# Fitting a minibinder to an EthD domain

How does a small helical protein grip a surface where oily, polar and charged groups sit side by side? Burying hydrocarbon is generally favorable, but covering an amide or a charge displaces water, and the binder has to offer something in return. That is the problem posed by this target, an EthD domain-containing protein from Colletotrichum.

Target sequence: MSYRMLIFLHRKEGLSHAEFKDHYENVHVPLTKELTGSLFPMLHSRRYIARSPDDGKPMVLAGAKGEDEADAVVEVAFKDEAAAQAFFAATNSGEAMERLKKDNEQFLNWEKLRILKISEVCETRGDS

Starting minibinder, 64 residues: MSEAEEMLEHVDSLPLTDEIREQLKSMIREYIESGDTPDTPVGRYALTQIRMLYYAAVEAKLKQ

A model of the two together, with the target as the first chain:
């Protein structure tokens, strides 16, 4: 059974959405992979929320426009709980922790970060 | 009893390697001794790191 979580990220004040994406893709994720090696999750899926060309705000397709929509929603999956524990232990101590914390400060609003555990993934595919 | 104090009480029952168990205990003890709370950035960061490791171990136990 995999261990999965959803991460709701907000960009640092002053960054454009493009700058946020560029840093996450080209700096933060490669750094995390460098620091953790084979402990890196089996899935790290970054979903960047589309921005309206009219006003640059999140493209809300249904419901009231939220005042504080995430800039990205990330799904992370590990093979099992032990793999997740090893990754969390490696990133939460020593030089790895310090480097990752410092890099987070370059592109994230950490105060708005939310991380939720996914219990189950149930999926239905269309036949077409 | 606070969330961190309850966690510390239960860590020995969780399926963790000895190394990770001692790391988690150290993180929790430091958090309790510091007096930090999740109302501050430092406390929120510390508690987030503790929760991530602790609840992965809780999930492992529930699946045993």
């Amino acid at each position: 059974m995999s261990y999965r979580m959803l991460i709701f990220l907000h960009r640092k004040e002053g960054l454009s959405h493009a700058e946020f994406k560029d840093h996450y893709e080209n700096v933060h994720v490669p750094l995390t992979k460098e620091l953790t090696g084979s402990l890196f999750p089996m899935l790290h899926s970054r979903r960047y929320i589309a921005r309206s060309p009219d006003d640059g705000k999140p493209m809300v397709l249904a419901g009231a426009k939220g005042e504080d929509e995430a800039d990205a929603v990330v799904e992370v999956a590990f093979k099992d709980e032990a793999a997740a524990q090893a990754f969390f232990a490696a990133t939460n101590s020593g030089e790895a922790m310090e480097r990752l914390k410092k890099d987070n400060e370059q592109f994230l609003n950490w105060e708005k970060l939310r991380i939720l555990k996914i219990s189950e993934v149930c999926e239905t595919r269309g036949d077409s | 009893m606070s969330e961190a104090e309850e966690m510390l009480e239960h860590v020995d029952s969780l399926p963790l390697t000895d190394e990770i168990r001692e790391q988690l205990k150290s993180m929790i003890r430091e958090y309790i001794e510091s007096g930090d709370t999740p109302d501050t950035p430092v406390g929120r960061y510390a508690l987030t790191q503790i929760r991530m490791l602790y609840y992965a171990a809780v999930e492992a136990k529930l699946k045993q």

All structures and outcomes here are computed, and none has been tested at the bench. Each candidate is compared with the reference, the best design up to that point, beginning with the starting sequence.

## A60K

What happens when lysine replaces Ala60 in the binder's third helix?

Prediction: A60K binds more weakly. Both side chains rest against the target's Glu81, but lysine forms no salt bridge with it. Placing opposite charges near each other does not guarantee that they pair.

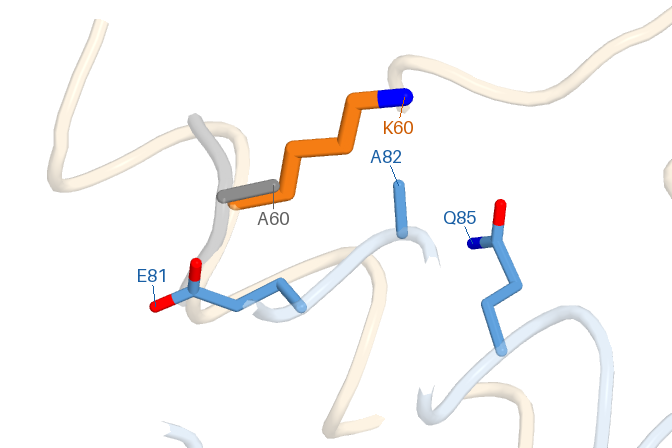
A60K beside target Glu81, Ala82 and Gln85, with the old side chain gray, the new one orange and target residues blue. Dashes in these pictures mark polar contacts in a single prediction; the text goes by what most predictions agree on, which may be fewer bonds.

## Q23R

How does arginine fare in place of Gln23, in the binder's second helix?

Prediction: Q23R ranks lower. Arginine keeps glutamine's contact with target Ala89, including a hydrogen bond to its backbone, and also reaches Ser93. The contacts do not explain the loss, though partly burying a charge among neutral residues may be costly.

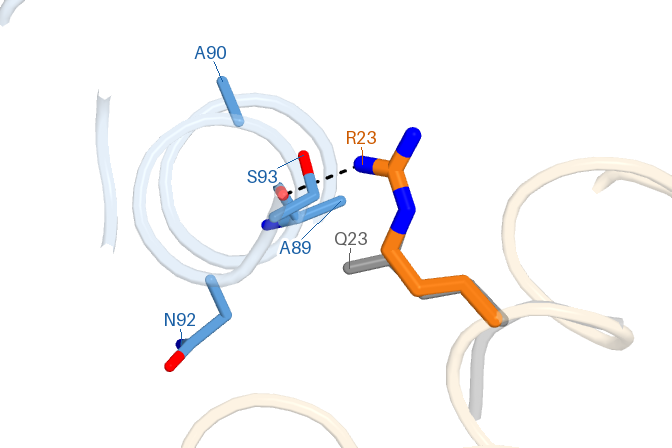
Q23R with target Ala89, Ala90, Asn92 and Ser93.

## Q23H

What about histidine at the same position?

Prediction: Q23H diminishes binding. Histidine leaves target Ala89 and hydrogen bonds to the backbone of Asn92, while binder Gln49 loses its own bond to that asparagine. New contacts elsewhere apparently fail to make up for the exchange.

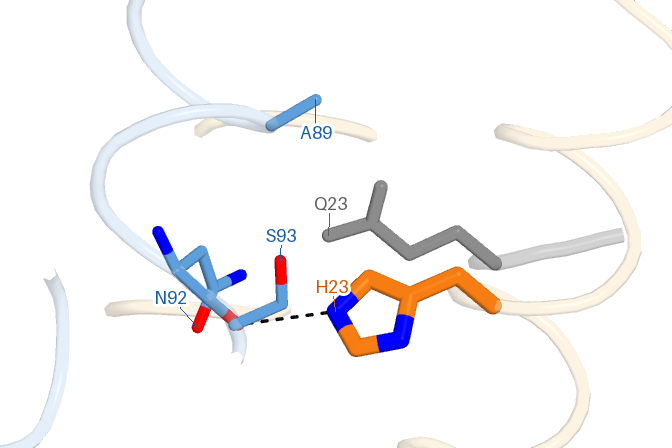
Q23H with target Ala89, Asn92 and Ser93.

## L53V and Y55V

What if valines replace both Leu53 and Tyr55 in the binder's third helix?

Prediction: The pair binds far worse, and the binder can no longer be placed reliably on the target. In the reference, Leu53 lies against target Gln85 and Phe88, while Tyr55 only grazes target Tyr3. Valine is shorter than either and less suited to helices, but the two effects cannot be separated.

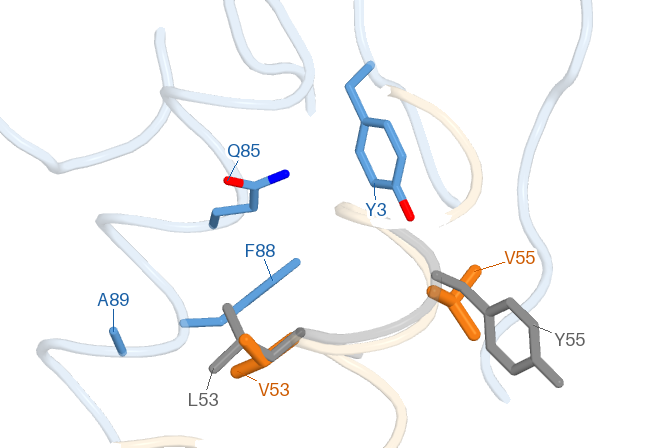
L53V and Y55V with target Tyr3, Gln85, Phe88 and Ala89.

## I20Q

How does glutamine compare with Ile20 in the binder's second helix?

Prediction: I20Q is a loss. Isoleucine sits against target Gln85 and Ala89, which glutamine merely brushes, and binder Leu16 loses its contact with Gln85. This patch seems to prefer a compact hydrocarbon to a flexible amide.

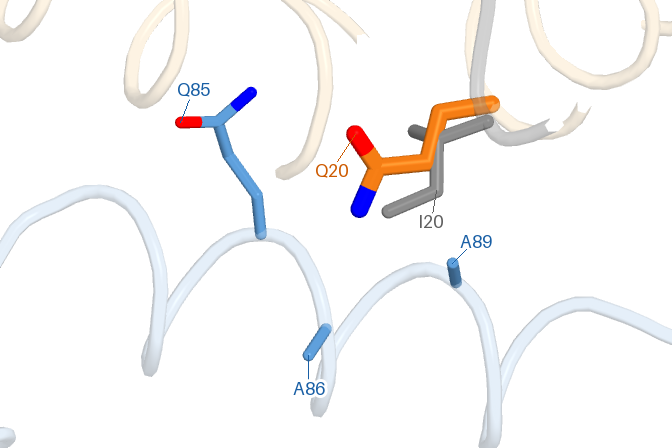
I20Q with target Gln85, Ala86 and Ala89.

## M52R

What does arginine do in place of Met52, midway along the binder's third helix?

Prediction: M52R binds far more weakly, with no dependable bound arrangement. Methionine nestles against target Phe88 and Ile115. Their nonpolar side chains probably offer too little to repay stripping water from a charge.

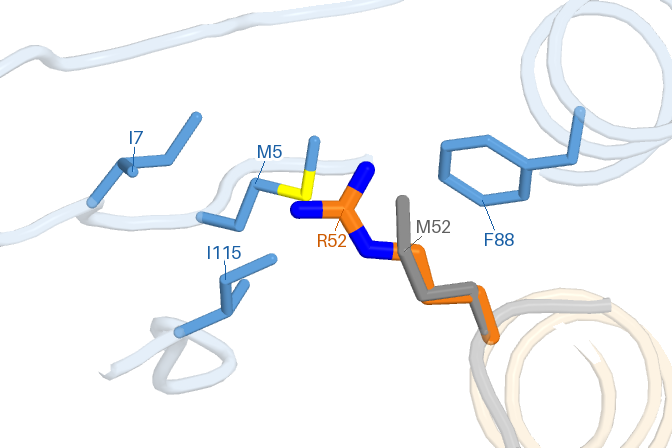
M52R, laid onto the reference's pose, with target Met5, Ile7, Phe88 and Ile115.

## M27Y

What follows from putting tyrosine at Met27 in the binder's second helix?

Prediction: M27Y ranks lower. Methionine scarcely reaches target Asn92, whereas tyrosine presses against it and hydrogen bonds to its backbone. These added contacts leave the loss unexplained.

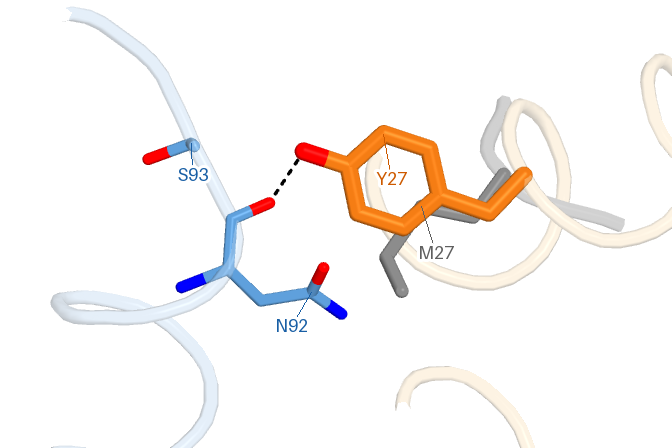
M27Y with target Asn92 and Ser93.

## V42D

What happens when aspartate replaces Val42, early in the binder's third helix?

Prediction: V42D binds more tightly. Valine has no lasting contact with the target, but aspartate forms a salt bridge with target Lys101, a plausible source of the gain. Binder Arg44 and Thr48 also settle against target Trp110, although the Thr48 contact appears in several weaker candidates too. This candidate becomes the reference.

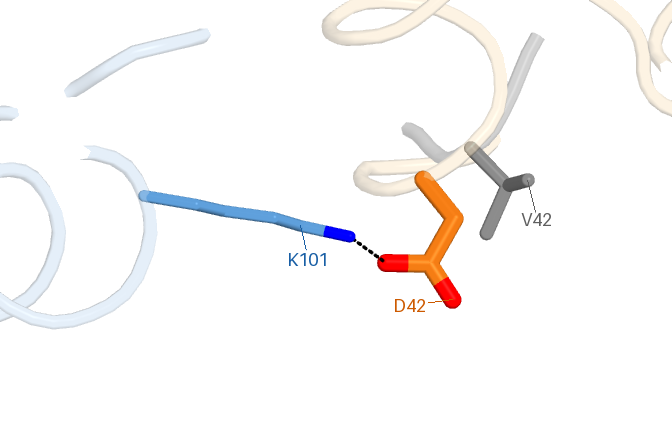
V42D with target Lys101.

## A57T

How does threonine fare at Ala57 in the binder's third helix?

Prediction: A57T greatly diminishes binding. Alanine only skims target Gln85, and threonine skims both Gln85 and Glu81. The larger changes are nearby: binder Leu53 loses target Gln85, and binder Ala56 and Glu59 lose target Tyr3. A branched side chain here may disturb how the helix sits.

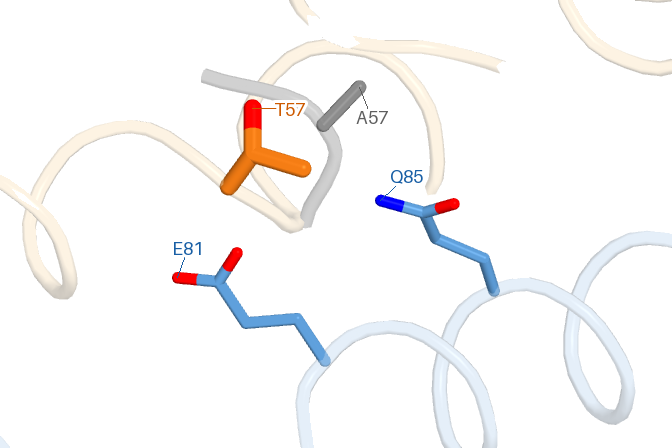
A57T with target Glu81 and Gln85.

## M52L

What does leucine do in place of the binder's Met52?

Prediction: M52L binds far more tightly. In the current reference, methionine touches target Met5 and Phe88. Leucine keeps both and also reaches Ile115, while binder Tyr45 gains a hydrogen bond to target Asn104. Branched and less flexible, leucine may fill this oily patch with less freedom to lose on binding. The reference now carries V42D and M52L.

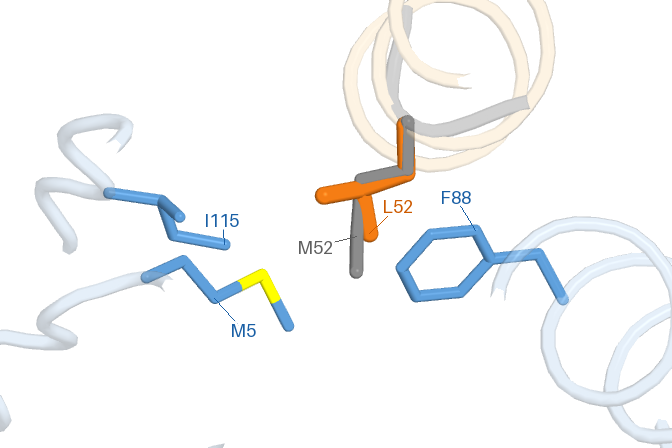
M52L with target Met5, Phe88 and Ile115.

## Q49M

What if methionine replaces Gln49 in the binder's third helix?

Prediction: Q49M is a large loss. Glutamine lies against target Asn92 and hydrogen bonds to it. Methionine can bond to Asn92 only through its backbone, and its side chain meets target Trp110. Binder Leu16, Ile20 and Gln23 also lose contacts, suggesting that the amide helps position a wider stretch of the interface.

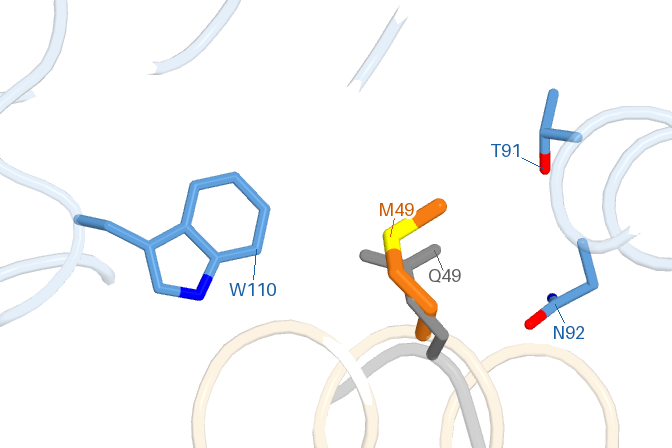
Q49M with target Thr91, Asn92 and Trp110.

## I20Q on the current reference

How does glutamine at binder position 20 fare alongside V42D and M52L?

Prediction: I20Q again binds worse. Close contact with target Gln85 and Ala89 fades to a light touch, and binder Leu16 again leaves Gln85. Hydrogen bonds from binder Gln23 to target Asn92 and from binder Tyr45 to target Asn104 also disappear. The preference for isoleucine holds in both backgrounds.

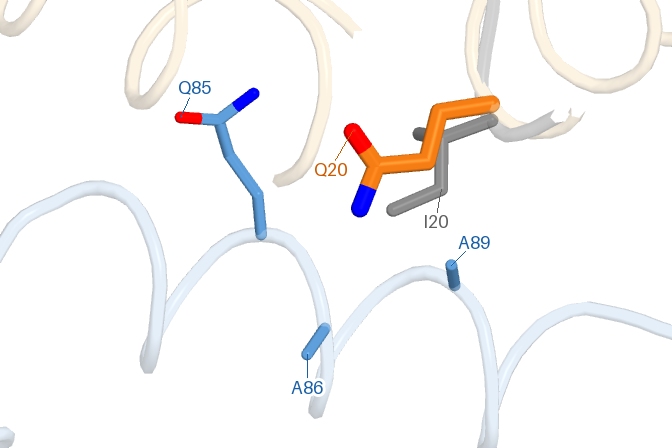
I20Q beside target Gln85, Ala86 and Ala89.

## L16Y and M27Q

What comes of pairing tyrosine at the binder's loop residue Leu16 with glutamine at Met27?

Prediction: This candidate ranks far lower. Tyrosine preserves leucine's contact with target Gln85, while glutamine trades methionine's packing against target Asn92 for a hydrogen bond to its backbone. Binder Gln23, Tyr45 and Gln49 each lose a hydrogen bond to the target. That disruption may explain the drop, but neither replacement can be singled out.

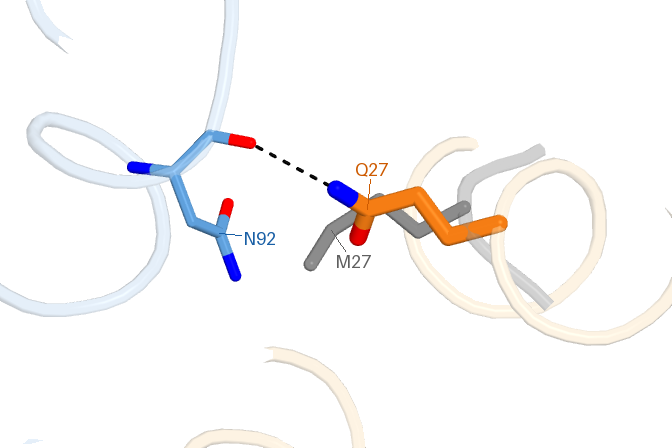
M27Q with target Asn92.

## L53I

How does the binder's Leu53 compare with its isomer, isoleucine?

Prediction: L53I leaves binding about the same. Isoleucine keeps target Phe88 and exchanges Gln85 for Ala89, while binder Ala56 loses touch with Phe88. A hydrocarbon of equal size appears to be tolerated. The reference keeps leucine.

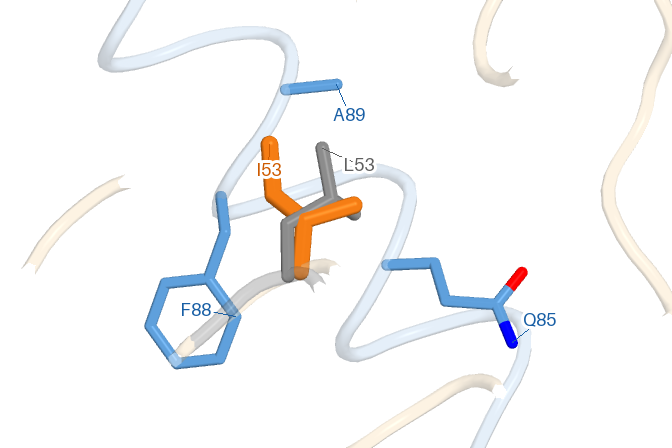
L53I with target Gln85, Phe88 and Ala89.

## Q23L and E59D

What if leucine replaces the binder's Gln23 while aspartate replaces Glu59 in its third helix?

Prediction: Together they boost binding. Leucine stays against target Ala89 but gives up glutamine's hydrogen bonds to the target backbone. The shorter aspartate keeps target Tyr3 while withdrawing from Lys117 and the like-charged Glu81. Less repulsion could help, as could a nonpolar partner for Ala89, but neither replacement is tested alone. Both join the reference.

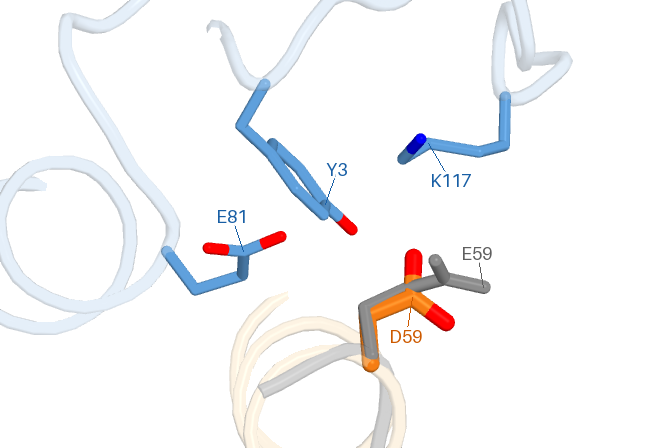
E59D with target Tyr3, Glu81 and Lys117.

## L53F

How does phenylalanine fare at the binder's Leu53?

Prediction: L53F binds much more weakly. The ring keeps target Phe88 and swaps Gln85 for Ala89, just as the tolerated isoleucine does, so the partners alone cannot explain the result. The ring's bulk or flat shape may fit poorly.

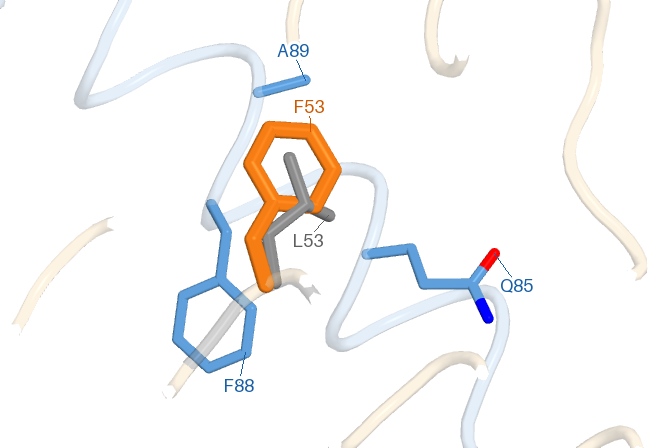
L53F with target Gln85, Phe88 and Ala89.

## M27T and T48L

What happens with threonine at the binder's Met27 and leucine at Thr48 in its third helix?

Prediction: The combination binds worse. Position 27 gives up target Asn92 for a faint touch on Ser93, and position 48 gives up target Trp110 for a glancing contact with Leu113. A new salt bridge between binder Arg44 and target Glu111 apparently does not compensate. Either replacement, or both, could be responsible.

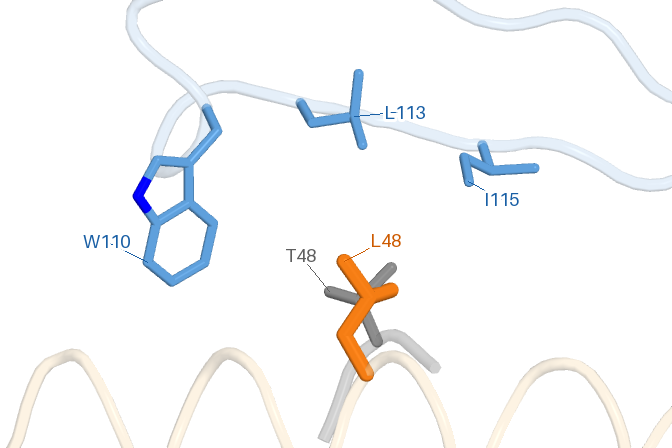
T48L with target Trp110, Leu113 and Ile115.

## L16M

What does methionine do in place of Leu16 in the binder's loop?

Prediction: L16M leaves binding essentially unchanged. The side chain's contact with target Gln85 loosens, while the backbone of binder Pro15 gains a hydrogen bond to that residue. The two changes may offset each other, and the reference keeps leucine.

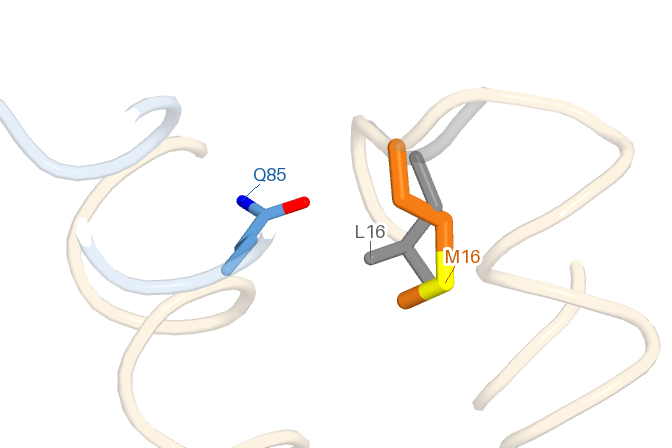
L16M with target Gln85.

## The design with Q23L, V42D, M52L and E59D

The best design overall carries Q23L, V42D, M52L and E59D. It is predicted to bind far better than the start, and its interface is modelled with confidence.

Final sequence: MSEAEEMLEHVDSLPLTDEIRELLKSMIREYIESGDTPDTPDGRYALTQIRLLYYAAVDAKLKQ

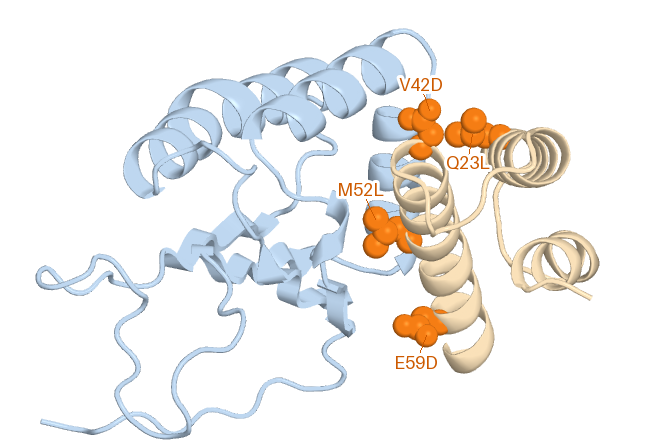
The whole final complex, with the target pale blue, the binder pale orange and the side chains that differ from the start as orange spheres.

## What this target wants from a binder

The predictions favor a nonpolar center on the binder's third helix. Leucine at 52 suits target Phe88 and Ile115, and leucine or isoleucine fits at 53. Nearby, binder Ala56 lies against target Tyr3 and Phe88, and alanine is preferred over threonine at 57 and lysine at 60. On the second helix, Ile20 extends the nonpolar face over target Gln85 and Ala89, and no candidate that replaces binder Met27 ranks higher.

Around that center, they favor polar groups with specific partners: an amide at binder position 49 for target Asn92, and an acid at 42 for target Lys101. Leucine at 23 and aspartate at 59 are supported only as a pair. Binder Tyr45 bonds to target Asn104 and binder Lys63 pairs with target Glu81, though neither position is varied.

The predictions argue against a positive charge at 52, an aromatic ring at 53, added bulk at 57, glutamine at 20, methionine at 49, and arginine or histidine at 23. They also caution against chasing hydrogen bonds to the backbone of target Asn92, since every replacement whose new side chain makes one belongs to a lower-ranking candidate.